# Residue replacements in a nanobody against the antirestriction protein ArdA

The target is the antirestriction protein ArdA from Eubacteriales, in the form shown here: MDAESNDYRITEMELPFAEEVDEDTTVDRLNDFYYTYESLPADLKEDYGELMCHFTSLEELHQHRHDIIHYSWCKNMADVAKHLLDNDPAFAELDERLARYFDFEAYGQYLDDNGKFIETEHGIYELP

The starting nanobody, whose residues are numbered sequentially along the chain shown: QVQLQESGGGSVQAGGSLRLSCVASGSISNILVMDWYRQAPGKQRELVAGIDISGYTYYGDFVKGRFTISRDNAKNTVYLQMDSLKPEDTAVYYCAADQLLDDGTTVSYWGHGTQVTVSS

This is the structural model for those sequences.
């Protein structure tokens, strides 16, 4: 970068949202994309590339940014199933001997078949 | 660090209008985006409108031109003008703000909500 200005570096840097941009994109529009991206929660920014496979645009991801649930402690759908059931009053009423042998992998598969979940190296996201 | 206070909610007949306000206070530098969300009982929260620091606005699909978001930077206040109200607009409306901190992280804040009730 020939200029030492942060503004110049931003406009010439390889940006996470580069696929939203073409040669006709104005500077004002580029700044709007930047503000949209920067307002994303940190975890969504970290997994931006994988999340964008499930949204049509940065704007769509941004509009749903508060509707995405991040199970950062979950490595697979069985973990998600266990988390959800641990917080389910109906499951809490189940006899402990029966609950001990519950098939969380099977329930996790049911959730995956009936919802929009993506697995990343930073956990599992549930999309709206 | 940022407190959001909604006001302007209330009851109105279908076809009527309301204007919601959200005042941001506290450490309010670098608030990049402010939004309105709504949630009716038993329903998921949904985006109503948003406005970024540069004045760019966006709306949820159900708005269909009936609502207008605006921002008064001098007062750190965001407004939602709601016209042509319908009973299905009945919900608690929440203000939200996304602040970029000096360390590069973004933090979200939510207000307590203001009730909007539209009678047929």
């Amino acid at each position: 970068m020939d200029a030492e200005s942060n503004d110049y570096r931003i406009t010439e840097m390889e940006l996470p949202f580069a696929e939203e941009v073409d040669e006709d994109t104005t500077v004002d529009r580029l700044n709007d994309f930047y503000y949209t991206y920067e307002s994303l929660p940190a975890d969504l920014k970290e997994d931006y590339g994988e999340l964008m496979c499930h949204f049509t645009s940065l704007e769509e991801l941004h509009q749903h940014r508060h509707d995405i649930i991040h199970y950062s402690w979950c490595k697979n759908m069985a973990d998600v199933a266990k988390h959800l059931l641990d917080n389910d009053p109906a499951f809490a009423e189940l006899d402990e001997r029966l609950a001990r042998y519950f098939d969380f992998e099977a329930y996790g598969q049911y959730l995956d078949d009936n919802g929009k979940f993506i697995e990343t190296e930073h956990g599992i996201y549930e999309l709206p | 660090q940022v407190q959001l206070q909604e006001s302007g909610g209330g009851s109105v007949q279908a076809g009527g209008s309301l204007r919601l306000s959200c005042v941001a206070s506290g450490s309010i530098s670098n608030i990049l985006v402010m939004d309105w969300y709504r949630q009716a009982p038993g329903k998921q929260r949904e985006l109503v409108a948003g406005i970024d620091i540069s004045g760019y606005t966006y709306y949820g699909d159900f708005v269909k031109g009936r609502f207008t978001i605006s921002r008064d930077n001098a007062k750190n206040t965001v407004y939602l003008q709601m016209d042509s109200l319908k009973p299905e607009d009945t919900a608690v409306y929440y203000c939200a703000a996304d602040q970029l901190l000096d360390d590069g992280t973004t933090v979200s804040y939510w207000g307590h909500g203001t009730q909007v009730t539209v009678s047929s």

Structures and binding effects alike are computed here, not measured, and experiments might show something different.

Round 1. The sequence containing Asp35Ala, a replacement in CDR1, is predicted to bind the target far more loosely than the starting design, which therefore remains the reference. In the reference, the acidic side chain of Asp35 forms a salt bridge with Arg65 of the target. Alanine is small and uncharged, so it cannot take part in such a pairing. The model gives no dependable placement for the variant, and its new contacts cannot be read. The likeliest reason for the large loss is that the positive charge of Arg65 is left without one of its acidic partners.

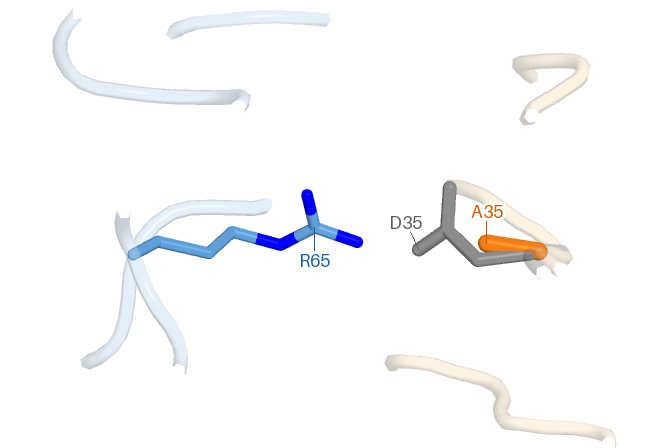
Close-up of Asp35Ala laid onto the earlier design's pose, with the old side chain in gray, the new one in orange and the target's Arg65 in blue. In every panel, a dashed line is a polar contact in that particular model; the text counts only contacts that most of the models share.

Round 2. Against the target, Ser54Leu in CDR2 makes for a better binder by prediction, and it is carried forward as the new reference. Ser54 hydrogen-bonds to the target's Asp32 and lies against Tyr35. Leu54 gives up the hydrogen bond but rests against Asn31, Asp32 and Tyr35. Elsewhere, the binder's Leu32 gains contact with Tyr35, and the backbone of Gly104 gains a hydrogen bond to Lys45. The gain may come from size, since the larger side chain covers more of the target's surface than serine can.

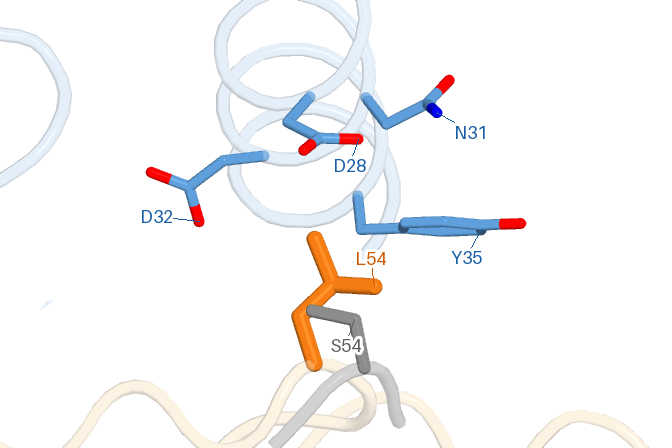
Close-up of Ser54Leu with the target's Asp28, Asn31, Asp32 and Tyr35.

Round 3. If the binder undergoes Thr106Val, in CDR3, its complex with the target is expected to form about as readily as before, and the reference stays in place. The side chain of Thr106 hydrogen-bonds to the backbone of the target's Glu38 and to Lys45, and also touches Ser39. Val106 has no polar group with which to make these hydrogen bonds and keeps only the contact with Ser39. The hydrogen bond from the backbone of Gly104 to Lys45 disappears as well. The contacts alone do not explain why such losses cost so little in the prediction.

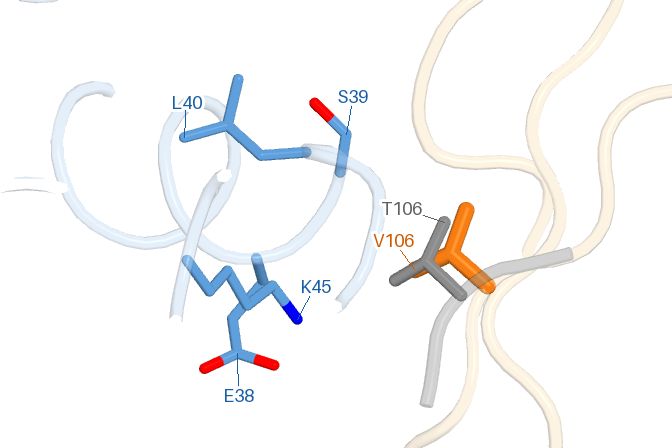
Close-up of Thr106Val with the target's Glu38, Ser39, Leu40 and Lys45.

Round 4. With Leu54Glu introduced, the predicted affinity of the binder for the target falls steeply, and the reference keeps Leu54. That leucine sits in CDR2 against the target's Asn31, Asp32 and Tyr35. Glutamate is also a sizeable side chain, but it carries a negative charge into a place where the target already presents the negative charge of Asp32. Repulsion between the two is a plausible reason for the loss, although the model cannot place this variant with confidence and so shows no reliable contacts to confirm it.

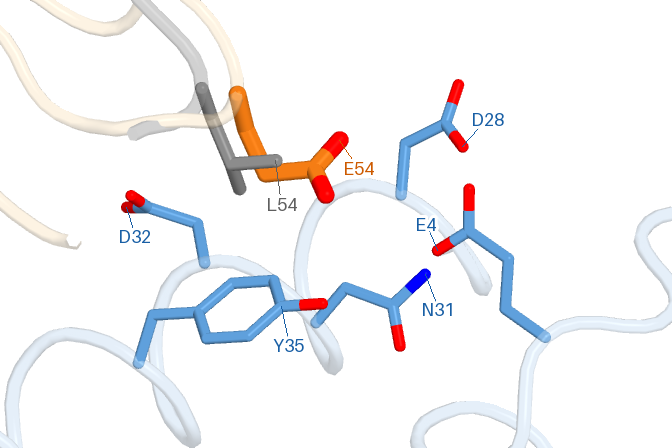
Close-up of Leu54Glu with the target's Glu4, Asp28, Asn31, Asp32 and Tyr35.

Round 5. Carrying Asp98Glu, the complex with the target is modelled as far less stable than the reference, which is left unchanged. Asp98, in CDR3, forms a salt bridge with the target's Arg65 and a hydrogen bond to His66. Glutamate has the same charge and differs only in being slightly longer. The variant has no trustworthy pose, so the fate of these contacts is unknown. Because charge is preserved, the extra length is the probable cause: this site seems to have little room for a longer acid.

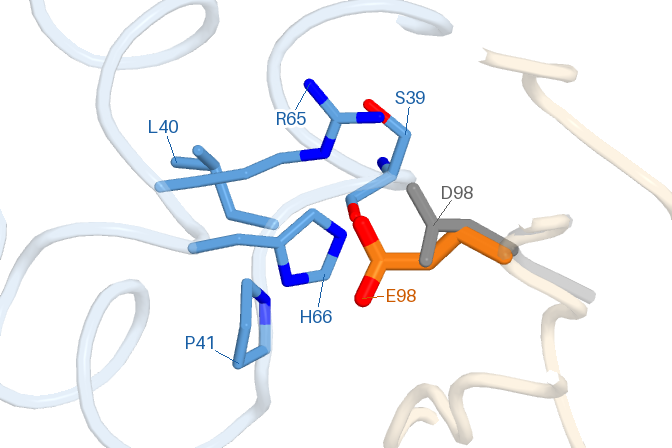
Close-up of Asp98Glu laid onto the earlier design's pose, with the target's Ser39, Leu40, Pro41, Arg65 and His66.

Round 6. Variant Asp52Leu, in CDR2, is annotated by the model as strongly affinity-enhancing, and it becomes the new reference, alongside Leu54. Before the replacement, Asp52 lies close to the target's Asp32, placing two negative charges near each other. Leu52 rests against Asp32 without any charge of its own. Some contacts are lost in exchange: the binder's Val33 no longer touches His62, and Leu54 no longer touches Asp32. Relief of the repulsion between the two acids probably outweighs them.

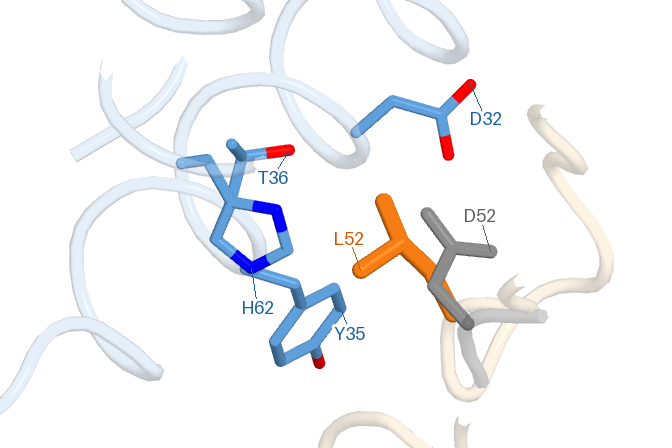
Close-up of Asp52Leu with the target's Asp32, Tyr35, Thr36 and His62.

Round 7. The sequence containing Leu54Asn is predicted to bind the target more tightly than the reference, and the replacement is carried forward. With Leu52 already in place, Leu54 touches only Asn31 and Tyr35. Asn54 keeps the contact with Tyr35 and forms a hydrogen bond to Asp32. Asparagine is polar yet uncharged, so it can plausibly satisfy the target's acid without repelling it as glutamate might. It resembles the original serine in making this hydrogen bond but is larger, though the two are never compared directly with Leu52 present.

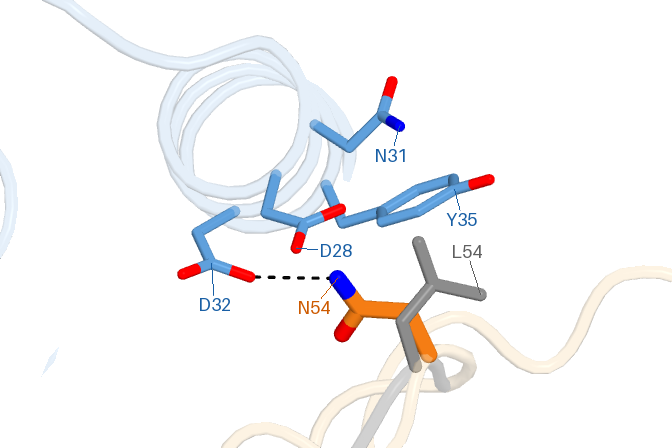
Close-up of Leu54Asn with the target's Asp28, Asn31, Asp32 and Tyr35.

Round 8. Against the target, Leu52Val makes for a much worse binder by prediction, and the reference retains Leu52. The leucine lies against the target's Asp32, whereas Val52 shifts its contact to Tyr35. Around it, Val33 regains contact with His62, but Leu32 loses Tyr35 and Tyr56 loses its hydrogen bond to Glu59. Valine is as uncharged as leucine, so charge cannot account for the fall. Its smaller, differently branched side chain probably fills this spot less well.

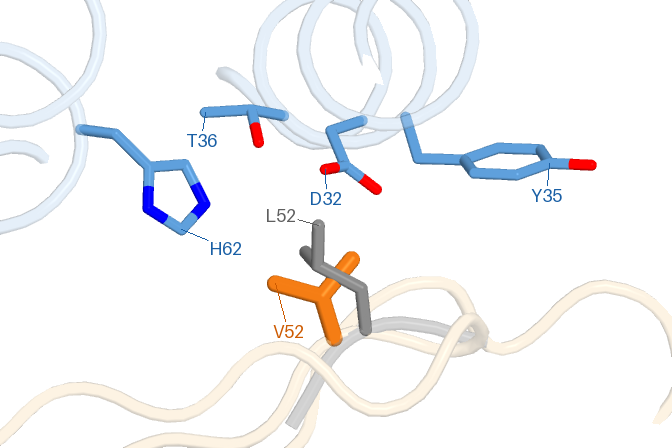
Close-up of Leu52Val with the target's Asp32, Tyr35, Thr36 and His62.

Round 9. If the binder undergoes Leu52Ile, its complex with the target is expected to form less readily, and the reference again stands. Ile52 leaves Asp32 and meets Tyr35 and Thr36 instead. Val33 gains contact with His62, while two hydrogen bonds vanish: Tyr56 to Glu59 and Thr106 to Lys45. Isoleucine contains the same atoms as leucine, so overall size is not the issue here. Like valine, it branches right next to the backbone, and that difference in shape may be what displaces it from Asp32.

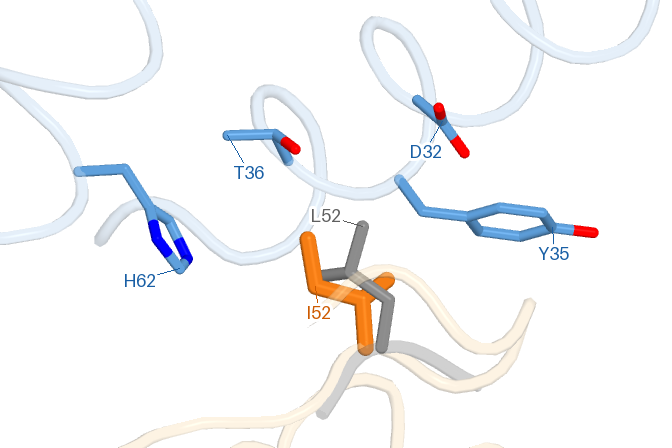
Close-up of Leu52Ile with the target's Asp32, Tyr35, Thr36 and His62.

Round 10. With Val33Arg introduced, the predicted affinity of the binder for the target drops sharply, and the reference does not change. Val33, in CDR1, is a compact nonpolar residue resting against the target's Ser39. Arginine is much longer and positively charged. The variant's position in the complex is too uncertain for its contacts to be read. A reasonable inference is that a bulky, positively charged side chain is poorly suited to a site so near the target's own Arg65.

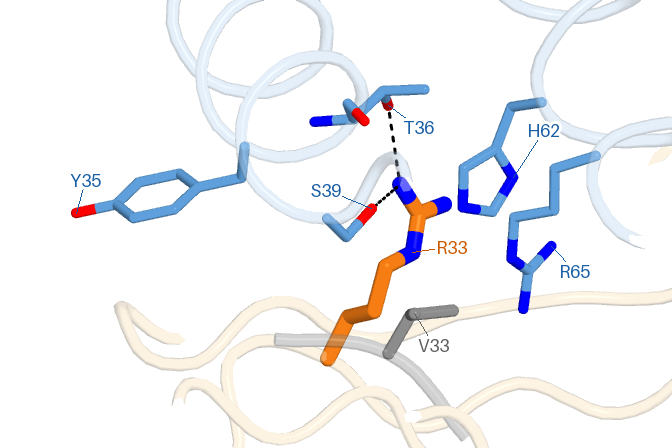
Close-up of Val33Arg with the target's Tyr35, Thr36, Ser39, His62 and Arg65.

Round 11. Carrying Leu100Asn, the complex with the target appears about as stable as the reference in the model, and the replacement is not carried forward. Leu100, in CDR3, has only marginal contact with the target's Tyr34, Glu38 and Lys45, and Asn100 has equally slight contact with Glu38 and Lys45. Nearby, Leu52 gains Thr36, while Thr106 trades its contact with Ser39 and its hydrogen bonds to Lys45 and the backbone of Glu38 for one to the backbone of Leu40. A side chain so lightly engaged probably has little influence, whether polar or not.

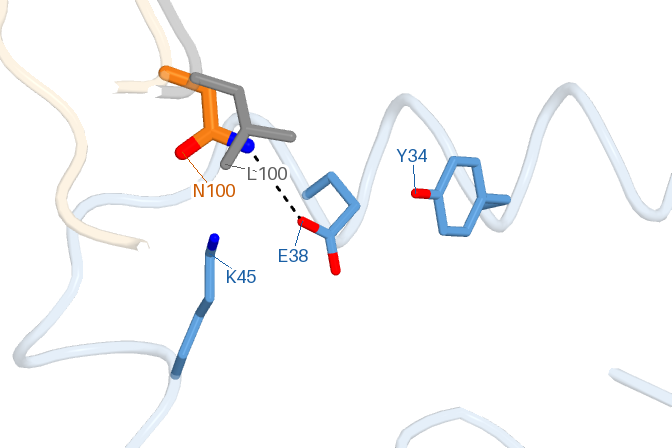
Close-up of Leu100Asn with the target's Tyr34, Glu38 and Lys45.

Round 12. Variant Asp98Tyr is annotated by the model as strongly affinity-lowering, and the reference keeps its aspartate. Asp98 makes a salt bridge with the target's Arg65 and a hydrogen bond to His66. Tyr98 is not short of contacts: it hydrogen-bonds to both residues and lies against both. What it lacks is the negative charge, and the loss of the salt bridge is the likely reason for the fall. Here, more contact does not mean a better prediction.

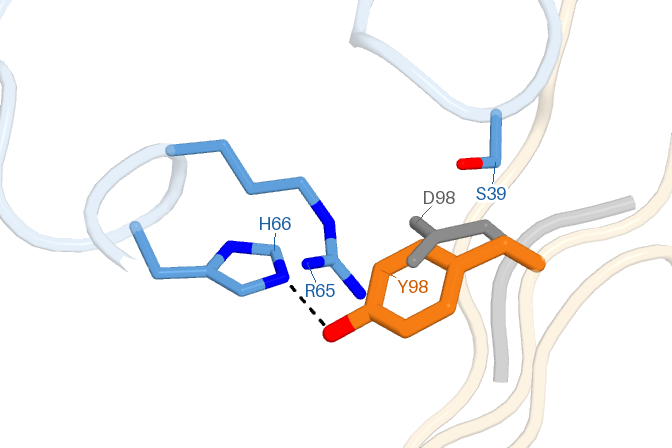
Close-up of Asp98Tyr with the target's Ser39, Arg65 and His66.

Round 13. The sequence containing Thr106Gln is predicted to bind the target with about the same tightness, and the reference is retained. The side chain of Thr106 hydrogen-bonds to the backbone of Glu38 and to Lys45, and touches Ser39 and Leu40. That of Gln106 hydrogen-bonds to the backbones of Glu38 and Leu40 but gives up the rest. Val33 gains Arg65 and Leu52 gains Thr36, while Leu32 loses Tyr35 and Glu38. The exchange of contacts appears roughly even, in keeping with the tolerance seen with valine.

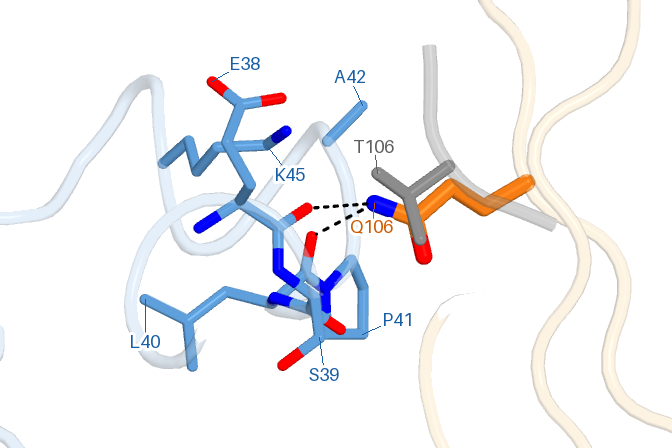
Close-up of Thr106Gln with the target's Glu38, Ser39, Leu40, Pro41, Ala42 and Lys45.

Round 14. Against the target, Ile53Asp makes for a worse binder by prediction, and the reference holds. Ile53, in CDR2, lies against the target's Tyr35, and Asp53 still touches the same residue. Elsewhere, Leu32 loses Tyr35 and Glu38, and Thr106 loses its hydrogen bond to the backbone of Glu38, while Val33 gains Arg65 and Leu52 gains Thr36. A charged side chain is probably a poorer neighbour for an aromatic ring than a nonpolar one.

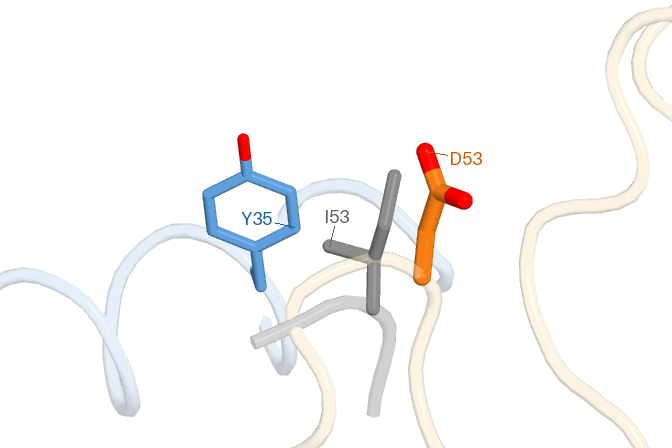
Close-up of Ile53Asp with the target's Tyr35.

Round 15. If the binder undergoes Ile53Val, its complex with the target is expected to form about as readily, and the reference remains as it is. Val53 keeps the contact with Tyr35, and the only listed loss is that between Leu32 and Tyr35. Valine is slightly smaller than isoleucine but equally nonpolar, which probably explains why so little changes.

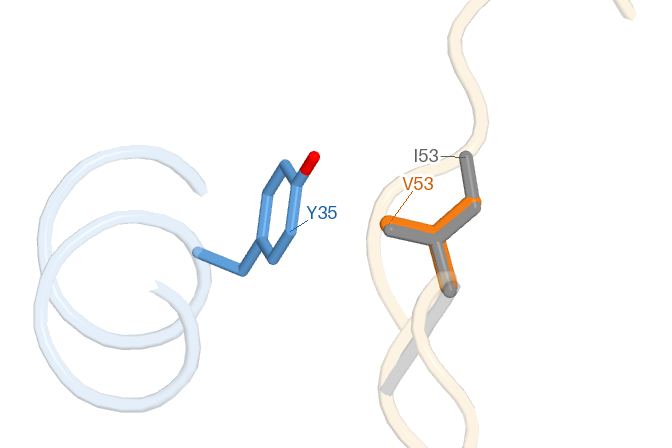
Close-up of Ile53Val with the target's Tyr35.

The overall best is thus the reference set in round 7. It differs from the starting design by Asp52Leu and Ser54Asn, and is predicted to bind far better: QVQLQESGGGSVQAGGSLRLSCVASGSISNILVMDWYRQAPGKQRELVAGILINGYTYYGDFVKGRFTISRDNAKNTVYLQMDSLKPEDTAVYYCAADQLLDDGTTVSYWGHGTQVTVSS

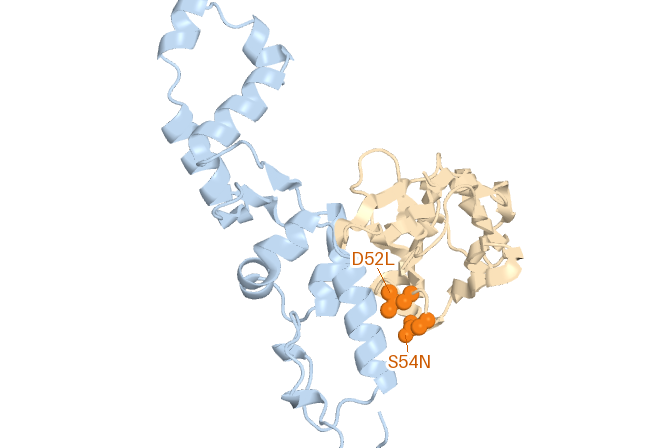
The whole final complex, with the target in pale blue, the binder in pale orange and the side chains that differ from the start as orange spheres.

Taken together, the predictions favor a binder that treats the two charged regions of this target differently. Facing Arg65, they favor aspartate at positions 35 and 98. At 98, neither a longer acid nor an uncharged tyrosine serves; at 35, only alanine is tried. Facing Asp32, they favor side chains without negative charge: leucine at 52, where valine and isoleucine do worse, and asparagine at 54, where leucine is acceptable and glutamate is not. Position 53 calls for a nonpolar side chain against Tyr35, and position 33 is better left as valine than given a large positive charge. Positions 100 and 106 tolerate the changes tried and offer little to gain from them. The remaining contacts, such as those of Tyr56, Tyr58 and Trp110, are never varied, so their importance stays open.